This site on a bacterial antitoxin asks a binder to handle charge and grease together. Its helices and loops present many arginines and lysines, mixed with acidic groups, tyrosines and aliphatic side chains. Every structure and change in binding described here is a computed prediction, not an experimental observation.

Target sequence: MRDFDDYGLKMCRFQAELFLQSKERTTCSSPIFLRRFMYSAVAKRMDREGFLFEMITQEEVMHEIICEFGESDYGKEKYSEEELYWMGYLYRYWCYTRQIGSKNLYRILKPAELRKVYYPYHSLDPAQAIERIIEAKNLSEEDYIQRGVELLREMRKSRS

Starting minibinder, 83 residues: MSNQDKLELELDRLDTEMNRQLMEVARTVKAQTSPALARAGGDPSSPEFQRAFDRILDTAFPQMNAIESEYARKMRAARRAYQ

Predicted starting complex, target first:
């Protein structure tokens, strides 16, 4: 696990604010926006060390996602600002401290499942909330196996 | 629901199923690797283990290729269906 530091805090606040702003500043539902973000090229860049979050704004991220996926006005469900902020913060904290990519984290813990635990967990320290979620949903094996899929992809790429 | 929205939901469904199948391959590799490592005296750098692991990967990589190929084809078909 990677220790949480000032850079990690700024990354978490950036993603939390992005998710919050998506409520009013995107035309699609929160589930659609969250899937798009977690699959996006910008999320992949944020997953790597050295992302320069001061070189891009939340508005520019939302624009990049539209360019990548196209315009969408599907769905009316918007999560609350409080839920979106917490989910953005918690997902980035998880990616940062446990060194898992956004897409892989989405695959083991979908936004709807994370949202379900907002009420009981949002006031916990993020590390404690993540531990509780892993225990409650038995995610340790899924995380391990998901990392195994990525390792096999890398080994296959290296052999060819 | 627009065609773009239908496409995105279908692509998410397909990616989820593809990933489930890739995870089963990874589970199989894990299950095969533990005994291979034990037979090699617990030394992952030994030539005996490396040969056994290469054989495990020789089976796993074609399975992964086939899964990814199948879902690439299904995703292309979905893109055509919802254009």
């Amino acid at each position: 696990m990677r220790d949480f530091d000032d850079y990690g805090l700024k990354m978490c606040r950036f993603q939390a604010e992005l998710f919050l702003q998506s409520k009013e500043r995107t035309t699609c539902s929160s589930p659609i926006f969250l899937r798009r973000f977690m699959y996006s090229a910008v999320a992949k860049r944020m997953d790597r060390e050295g992302f320069l979050f001061e070189m891009i704004t939340q508005e520019e991220v939302m624009h990049e996602i539209i360019c990548e996926f196209g315009e969408s006005d599907y769905g009316k469900e918007k999560y609350s600002e409080e839920e979106l902020y917490w989910m953005g913060y918690l997902y980035r904290y998880w990616c940062y401290t446990r060194q898992i990519g956004s897409k892989n984290l989405y695959r083991i813990l979908k936004p709807a499942e994370l949202r379900k635990v907002y009420y009981p967990y949002h006031s916990l320290d993020p590390a404690q909330a993540i531990e509780r979620i892993i225990e409650a949903k038995n995610l340790s094996e899924e995380d391990y196996i998901q990392r195994g899929v990525e390792l096999l992809r890398e080994m296959r790429k290296s052999r060819s | 629901m627009s065609n773009q929205d239908k496409l995105e939901l279908e692509l998410d469904r397909l990616d989820t199923e593809m990933n489930r199948q890739l995870m089963e391959v990874a589970r199989t590799v894990k299950a095969q690797t533990s005994p291979a490592l034990a037979r090699a005296g617990g030394d992952p750098s030994s030539p005996e283990f490396q040969r056994a692991f290469d054989r495990i990967l020789d089976t796993a990589f074609p399975q992964m290729n086939a899964i990814e190929s199948e879902y690439a084809r299904k995703m292309r078909a979905a893109r055509r269906a919802y254009q």

The binder meets the target mainly through two helices. Each trial makes its swaps in the working design, the best binder so far, and is compared with it.

## Trial 1: position 16

We begin with lysine in place of Thr16, a first-helix residue that hydrogen-bonds to the target's Lys110. The prediction places this swap below the working design. The new lysine lies against Lys110 without that hydrogen bond, and repulsion between the two positive charges is the likely cost.

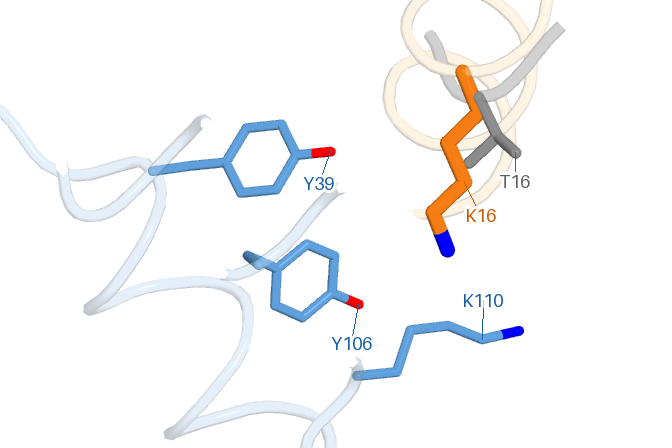
Lysine (orange) in place of Thr16 (gray), with the target's Tyr39, Tyr106 and Lys110 (blue). Here and below, any dashes link polar atoms that lie close in one sampled model; the text counts only contacts that most of the models share.

## Trial 2: positions 16 and 30

Leucine goes in place of both Thr16 and Lys30, which rests on the target's Tyr144 farther along the first helix. The result is predicted to be on par with the working design, which stays. Leu16 leans on the target's Arg107, and Leu30 still meets Tyr144. The threonine's hydrogen bond seems replaceable.

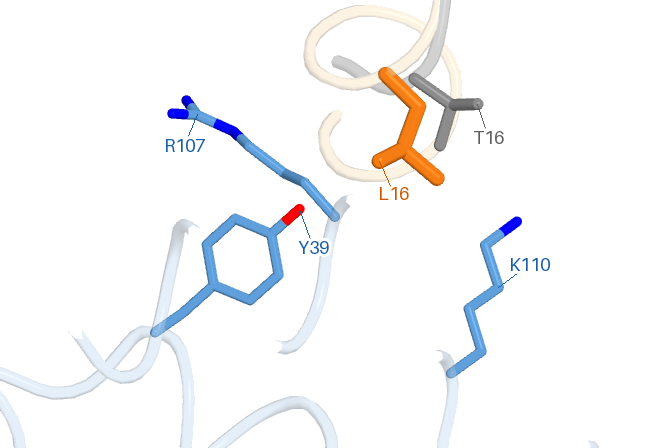
Leucine in place of Thr16, with the target's Tyr39, Arg107 and Lys110.

## Trial 3: position 5

Next is arginine in place of Asp5, early in the first helix. The aspartate sits in a target loop, near the like-charged Asp73, hydrogen-bonding to Ser72 and the Tyr74 backbone and touching Tyr74. This yields a binder expected to grip less firmly. Arginine keeps only the packing on Tyr74. The loop may prefer a short hydrogen-bond acceptor, despite the nearby negative charge.

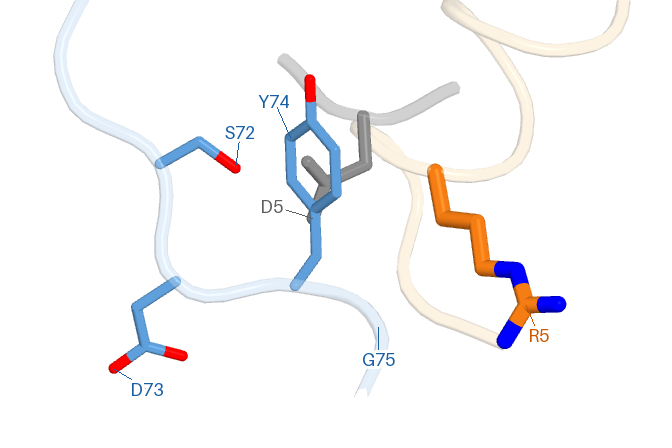
Arginine in place of Asp5, with the target's Ser72, Asp73 and Tyr74.

## Trial 4: positions 1 and 16

Here proline goes in place of Met1, which touches the target's Tyr74 from the binder's tip, and leucine in place of Thr16, the partner of target Lys110. The variant's modelled binding parallels the working design's, so neither swap is kept. Pro1 still touches Tyr74, while Leu16 contacts the target's Arg107 and Lys110. Position 16 again appears to tolerate an uncharged substitute.

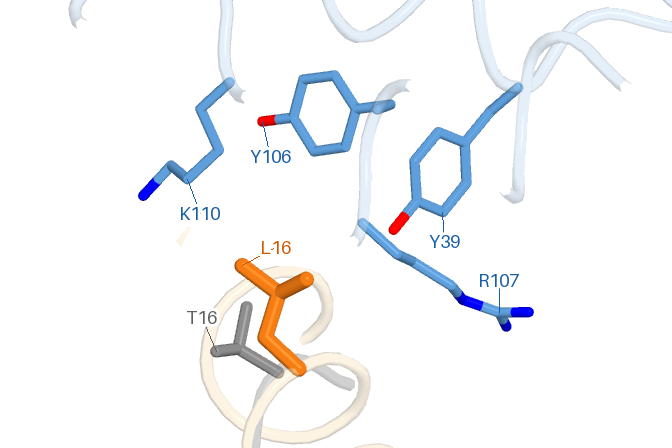
Leucine in place of Thr16, with the target's Tyr106, Arg107 and Lys110.

## Trial 5: positions 9 and 12

Two first-helix neighbours change: phenylalanine in place of Leu9, which packs against the target's Tyr74, and glutamate in place of Asp12, which touches target Arg35 and hydrogen-bonds to Tyr106. The model says the pair strengthens the interface, and this becomes the working design.

Phe9 contacts both Tyr74 and Arg35. Glu12 keeps its hydrogen bond, packs against Tyr106 and forms a salt bridge with Arg35, while the binder's Asp15 gains one with target Lys103. A broader ring and a longer acid plausibly reach the surface better, though their contributions cannot be separated.

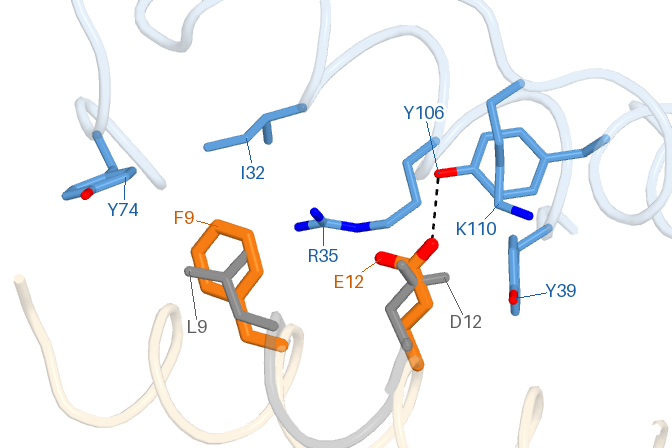
Phenylalanine in place of Leu9 and glutamate in place of Asp12, with the target's Arg35, Tyr74 and Tyr106.

## Trial 6: positions 23 and 61

Tryptophan goes in place of Met23, which lies on the target's Glu142, Ile145 and Val149. Glutamine goes in place of Phe61, on the second helix, which covers target Leu152, Met155, Arg156 and Arg159. In this model, the binder appears much worse at binding, and both swaps are dropped.

Trp23 keeps methionine's contacts and adds a hydrogen bond to target Gln146, but Gln61 loses Leu152 and Met155. Uncovering that hydrophobic patch is the likelier problem, although the tryptophan could contribute.

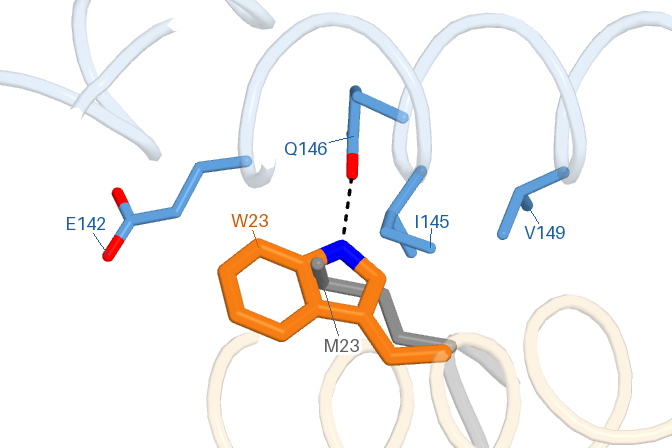
Tryptophan in place of Met23, with the target's Glu142, Ile145, Gln146 and Val149.

## Trial 7: positions 8 and 26

Leucine goes in place of both Glu8 and Ala26 on the first helix. The glutamate forms salt bridges with the target's Arg35 and Arg36 and touches Phe69; the alanine touches target Val149. The prediction ranks this variant far below the working design.

Both leucines touch more of the target, but the salt bridges from position 8 vanish, and the binder's Asp5 and Phe9 no longer pack on target Tyr74. Extra nonpolar contact may be poor compensation for charge pairing, or Leu26 may crowd the target's helix near Gly148.

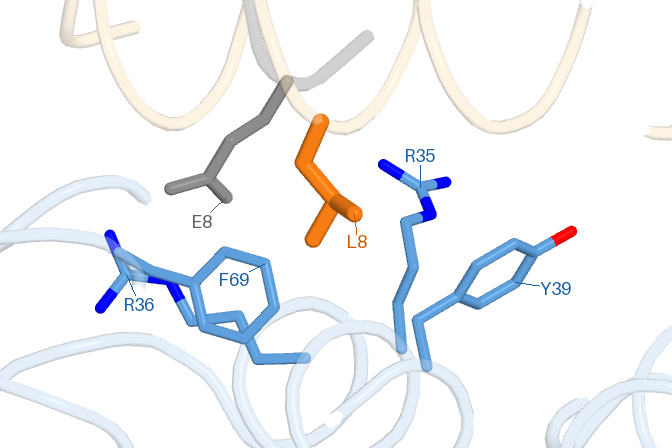
Leucine in place of Glu8, with the target's Arg35, Arg36, Tyr39 and Phe69.

## Trial 8: positions 8 and 68

Now proline goes in place of Glu8, the partner of target Arg35 and Arg36, and aspartate in place of Glu68, which pairs with target Arg153 and Arg156 from the second helix. The predicted result is a far poorer binder than the working design. Asp68 retains both salt bridges, whereas Pro8 only grazes its arginines. Proline is the stronger suspect, since it removes a charge and tends to distort helices.

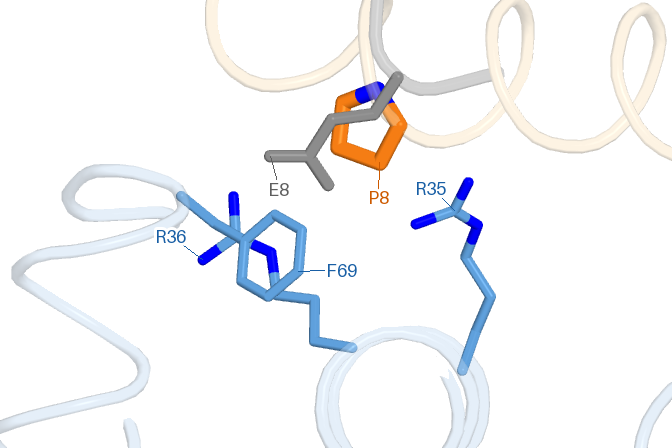
Proline in place of Glu8, with the target's Arg35, Arg36 and Phe69.

## Trial 9: positions 12 and 22

This trial puts lysine in place of Glu12, which engages the target's Arg35 and Tyr106, and methionine in place of Leu22, which touches target Val149. Together they yield a binder expected to hold on much less firmly. Met22 keeps its contact, but Lys12 loses the salt bridge and hydrogen bond and rests against Arg35. Reversing the charge in so basic a neighbourhood probably explains much of the loss.

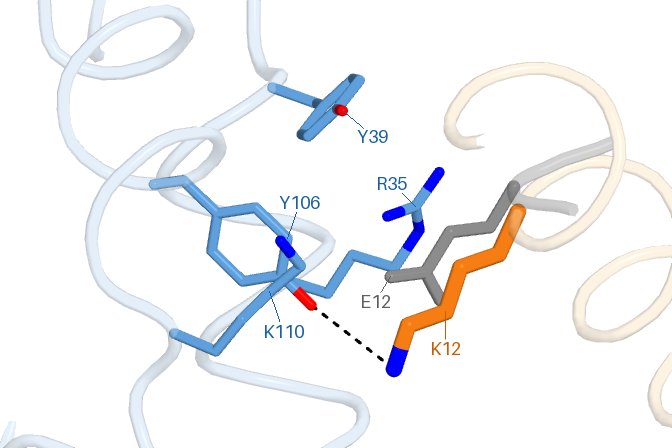
Lysine in place of Glu12, with the target's Arg35, Tyr106 and Lys110.

## Trial 10: position 22

Asparagine goes in place of Leu22, midway along the first helix and against the target's Val149. The variant's computed binding outperforms the working design's, so the swap is carried forward. Asn22 still touches Val149 and makes no new hydrogen bond to the target, while the binder's Leu57 shifts from target Arg159 to Met155. These contacts do not readily explain the gain.

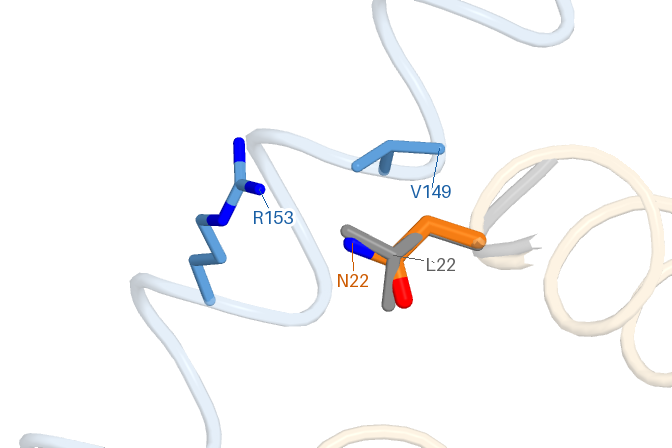
Asparagine in place of Leu22, with the target's Val149 and Arg153.

## Trial 11: position 57

On the second helix we have tyrosine in place of Leu57, which now rests on the target's Met155. The model says this greatly weakens the interface. Tyr57 reaches target Leu152 as well, but the binder's Val29 loses that residue, and its Asp54 loses a backbone hydrogen bond with target Arg159. The ring may be too bulky for this shared patch.

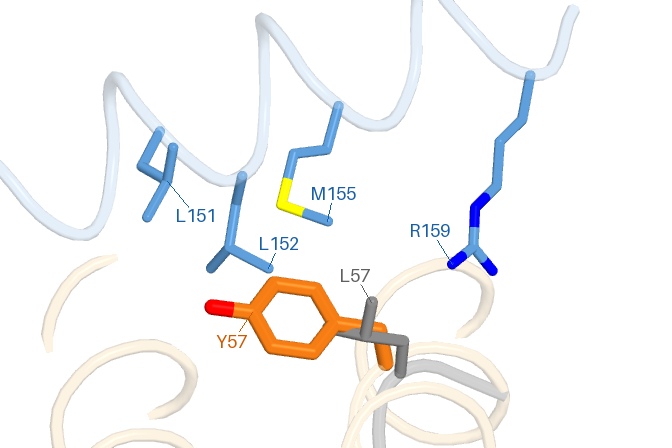
Tyrosine in place of Leu57, with the target's Leu152, Met155 and Arg159.

## Trial 12: position 5

Glutamine goes in place of Asp5, which hydrogen-bonds to the target's Ser72 and touches Tyr74. In the model, this leaves the binder worse at binding. Gln5 preserves both contacts, though the binder's Glu8 and Glu12 lose packing on target Phe69 and Tyr106, respectively. Taken with the arginine result, this suggests that aspartate's shortness or charge matters beyond hydrogen bonding.

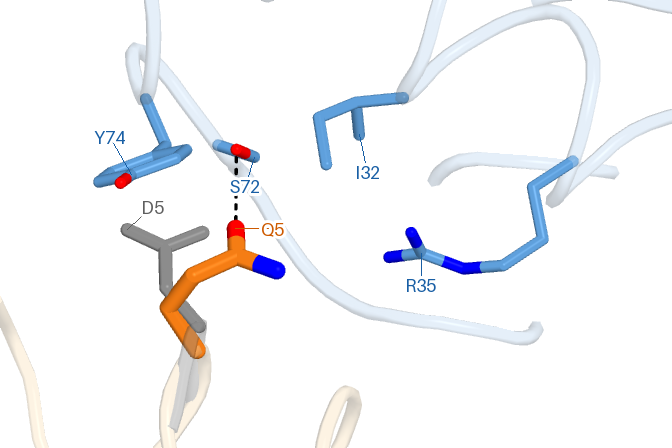
Glutamine in place of Asp5, with the target's Arg35, Ser72 and Tyr74.

## Trial 13: position 15

Next comes tyrosine in place of Asp15, a first-helix residue that touches and hydrogen-bonds to the target's Tyr39 and forms salt bridges with Lys103 and Arg107. The prediction puts it far below the working design. The tyrosine cannot be placed with confidence, so its contacts are unknown. A large neutral ring presumably cannot replace a compact acid between two positive charges.

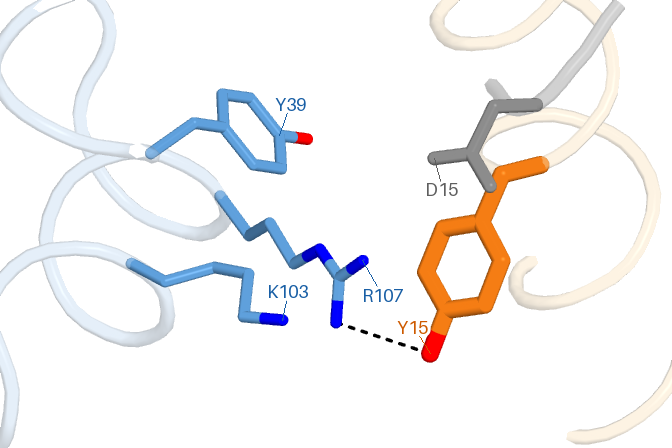
Tyrosine in place of Asp15, with the target's Tyr39, Lys103 and Arg107.

## Trial 14: positions 8 and 9

Aspartate goes in place of Glu8, which contacts the target's Arg35, Arg36 and Phe69, and valine in place of Phe9, now lying against target Ile32 and Tyr74. This is predicted to be a much poorer binder. Asp8 keeps both salt bridges but loses Phe69, and Val9 merely brushes Arg35. Charge pairing alone seems insufficient here, and either shortened side chain could be responsible.

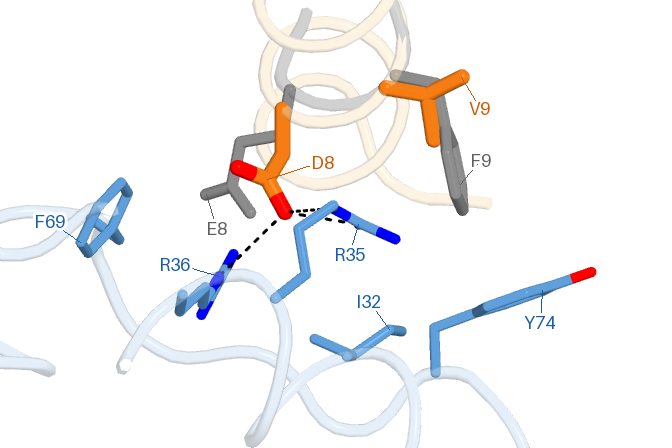
Aspartate in place of Glu8 and valine in place of Phe9, with the target's Ile32, Arg35, Arg36, Phe69 and Tyr74.

## Trial 15: position 64

Leucine goes in place of Met64, which packs on the target's Leu152 from the second helix. This yields a binder expected to grip far less firmly. Leu64 still touches Leu152, yet the binder's Asp54 loses its salt bridge and hydrogen bond with target Arg159. The branched side chain may shift the helix, but the local contacts do not explain so large a loss.

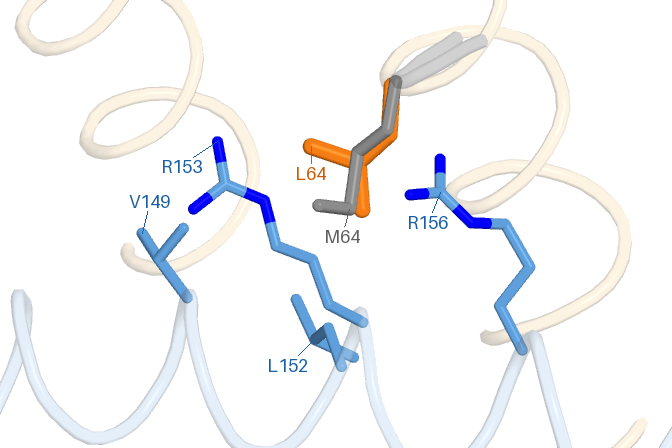
Leucine in place of Met64, with the target's Val149, Leu152, Arg153 and Arg156.

## What the target asks of a binder

The best design comes from trial 10 and carries Phe9, Glu12 and Asn22. It is predicted to bind far better than the starting design, with a confidently modelled interface.

Final sequence: MSNQDKLEFELERLDTEMNRQNMEVARTVKAQTSPALARAGGDPSSPEFQRAFDRILDTAFPQMNAIESEYARKMRAARRAYQ

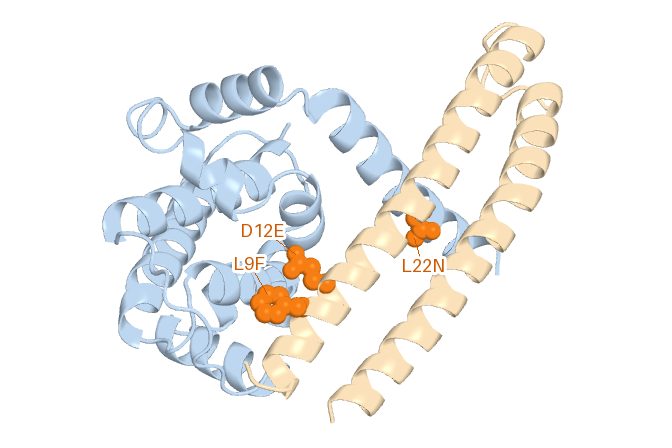
The final complex, with the target pale blue, the binder pale orange and the changed side chains as orange spheres.

The predictions favor an acidic face on the binder's first helix: Asp5 at the target's Ser72 loop, Glu8 at Arg35 and Arg36, Glu12 at Tyr106, and Asp15 at Lys103 and Arg107. Beside these, they favor the binder's Phe9 against target Ile32 and Tyr74, and its Asn22 over leucine at target Val149.

On the second helix, they favor keeping Leu57, Phe61 and Met64 over the target's Leu152 and Met155. The binder's Asp54, Asp58 and Glu68 pair with the surrounding arginines, though none was tested alone. Evidence for binder positions 8, 9, 12 and 61 likewise comes only from paired swaps.

Binder positions 1, 16 and 30 look more tolerant. The predictions argue against positive charge at 5, 12 or 16, tyrosine at 15 or 57, and proline or shortened side chains around 8 and 9. Even a conservative swap, such as leucine at 64, can carry a large predicted cost.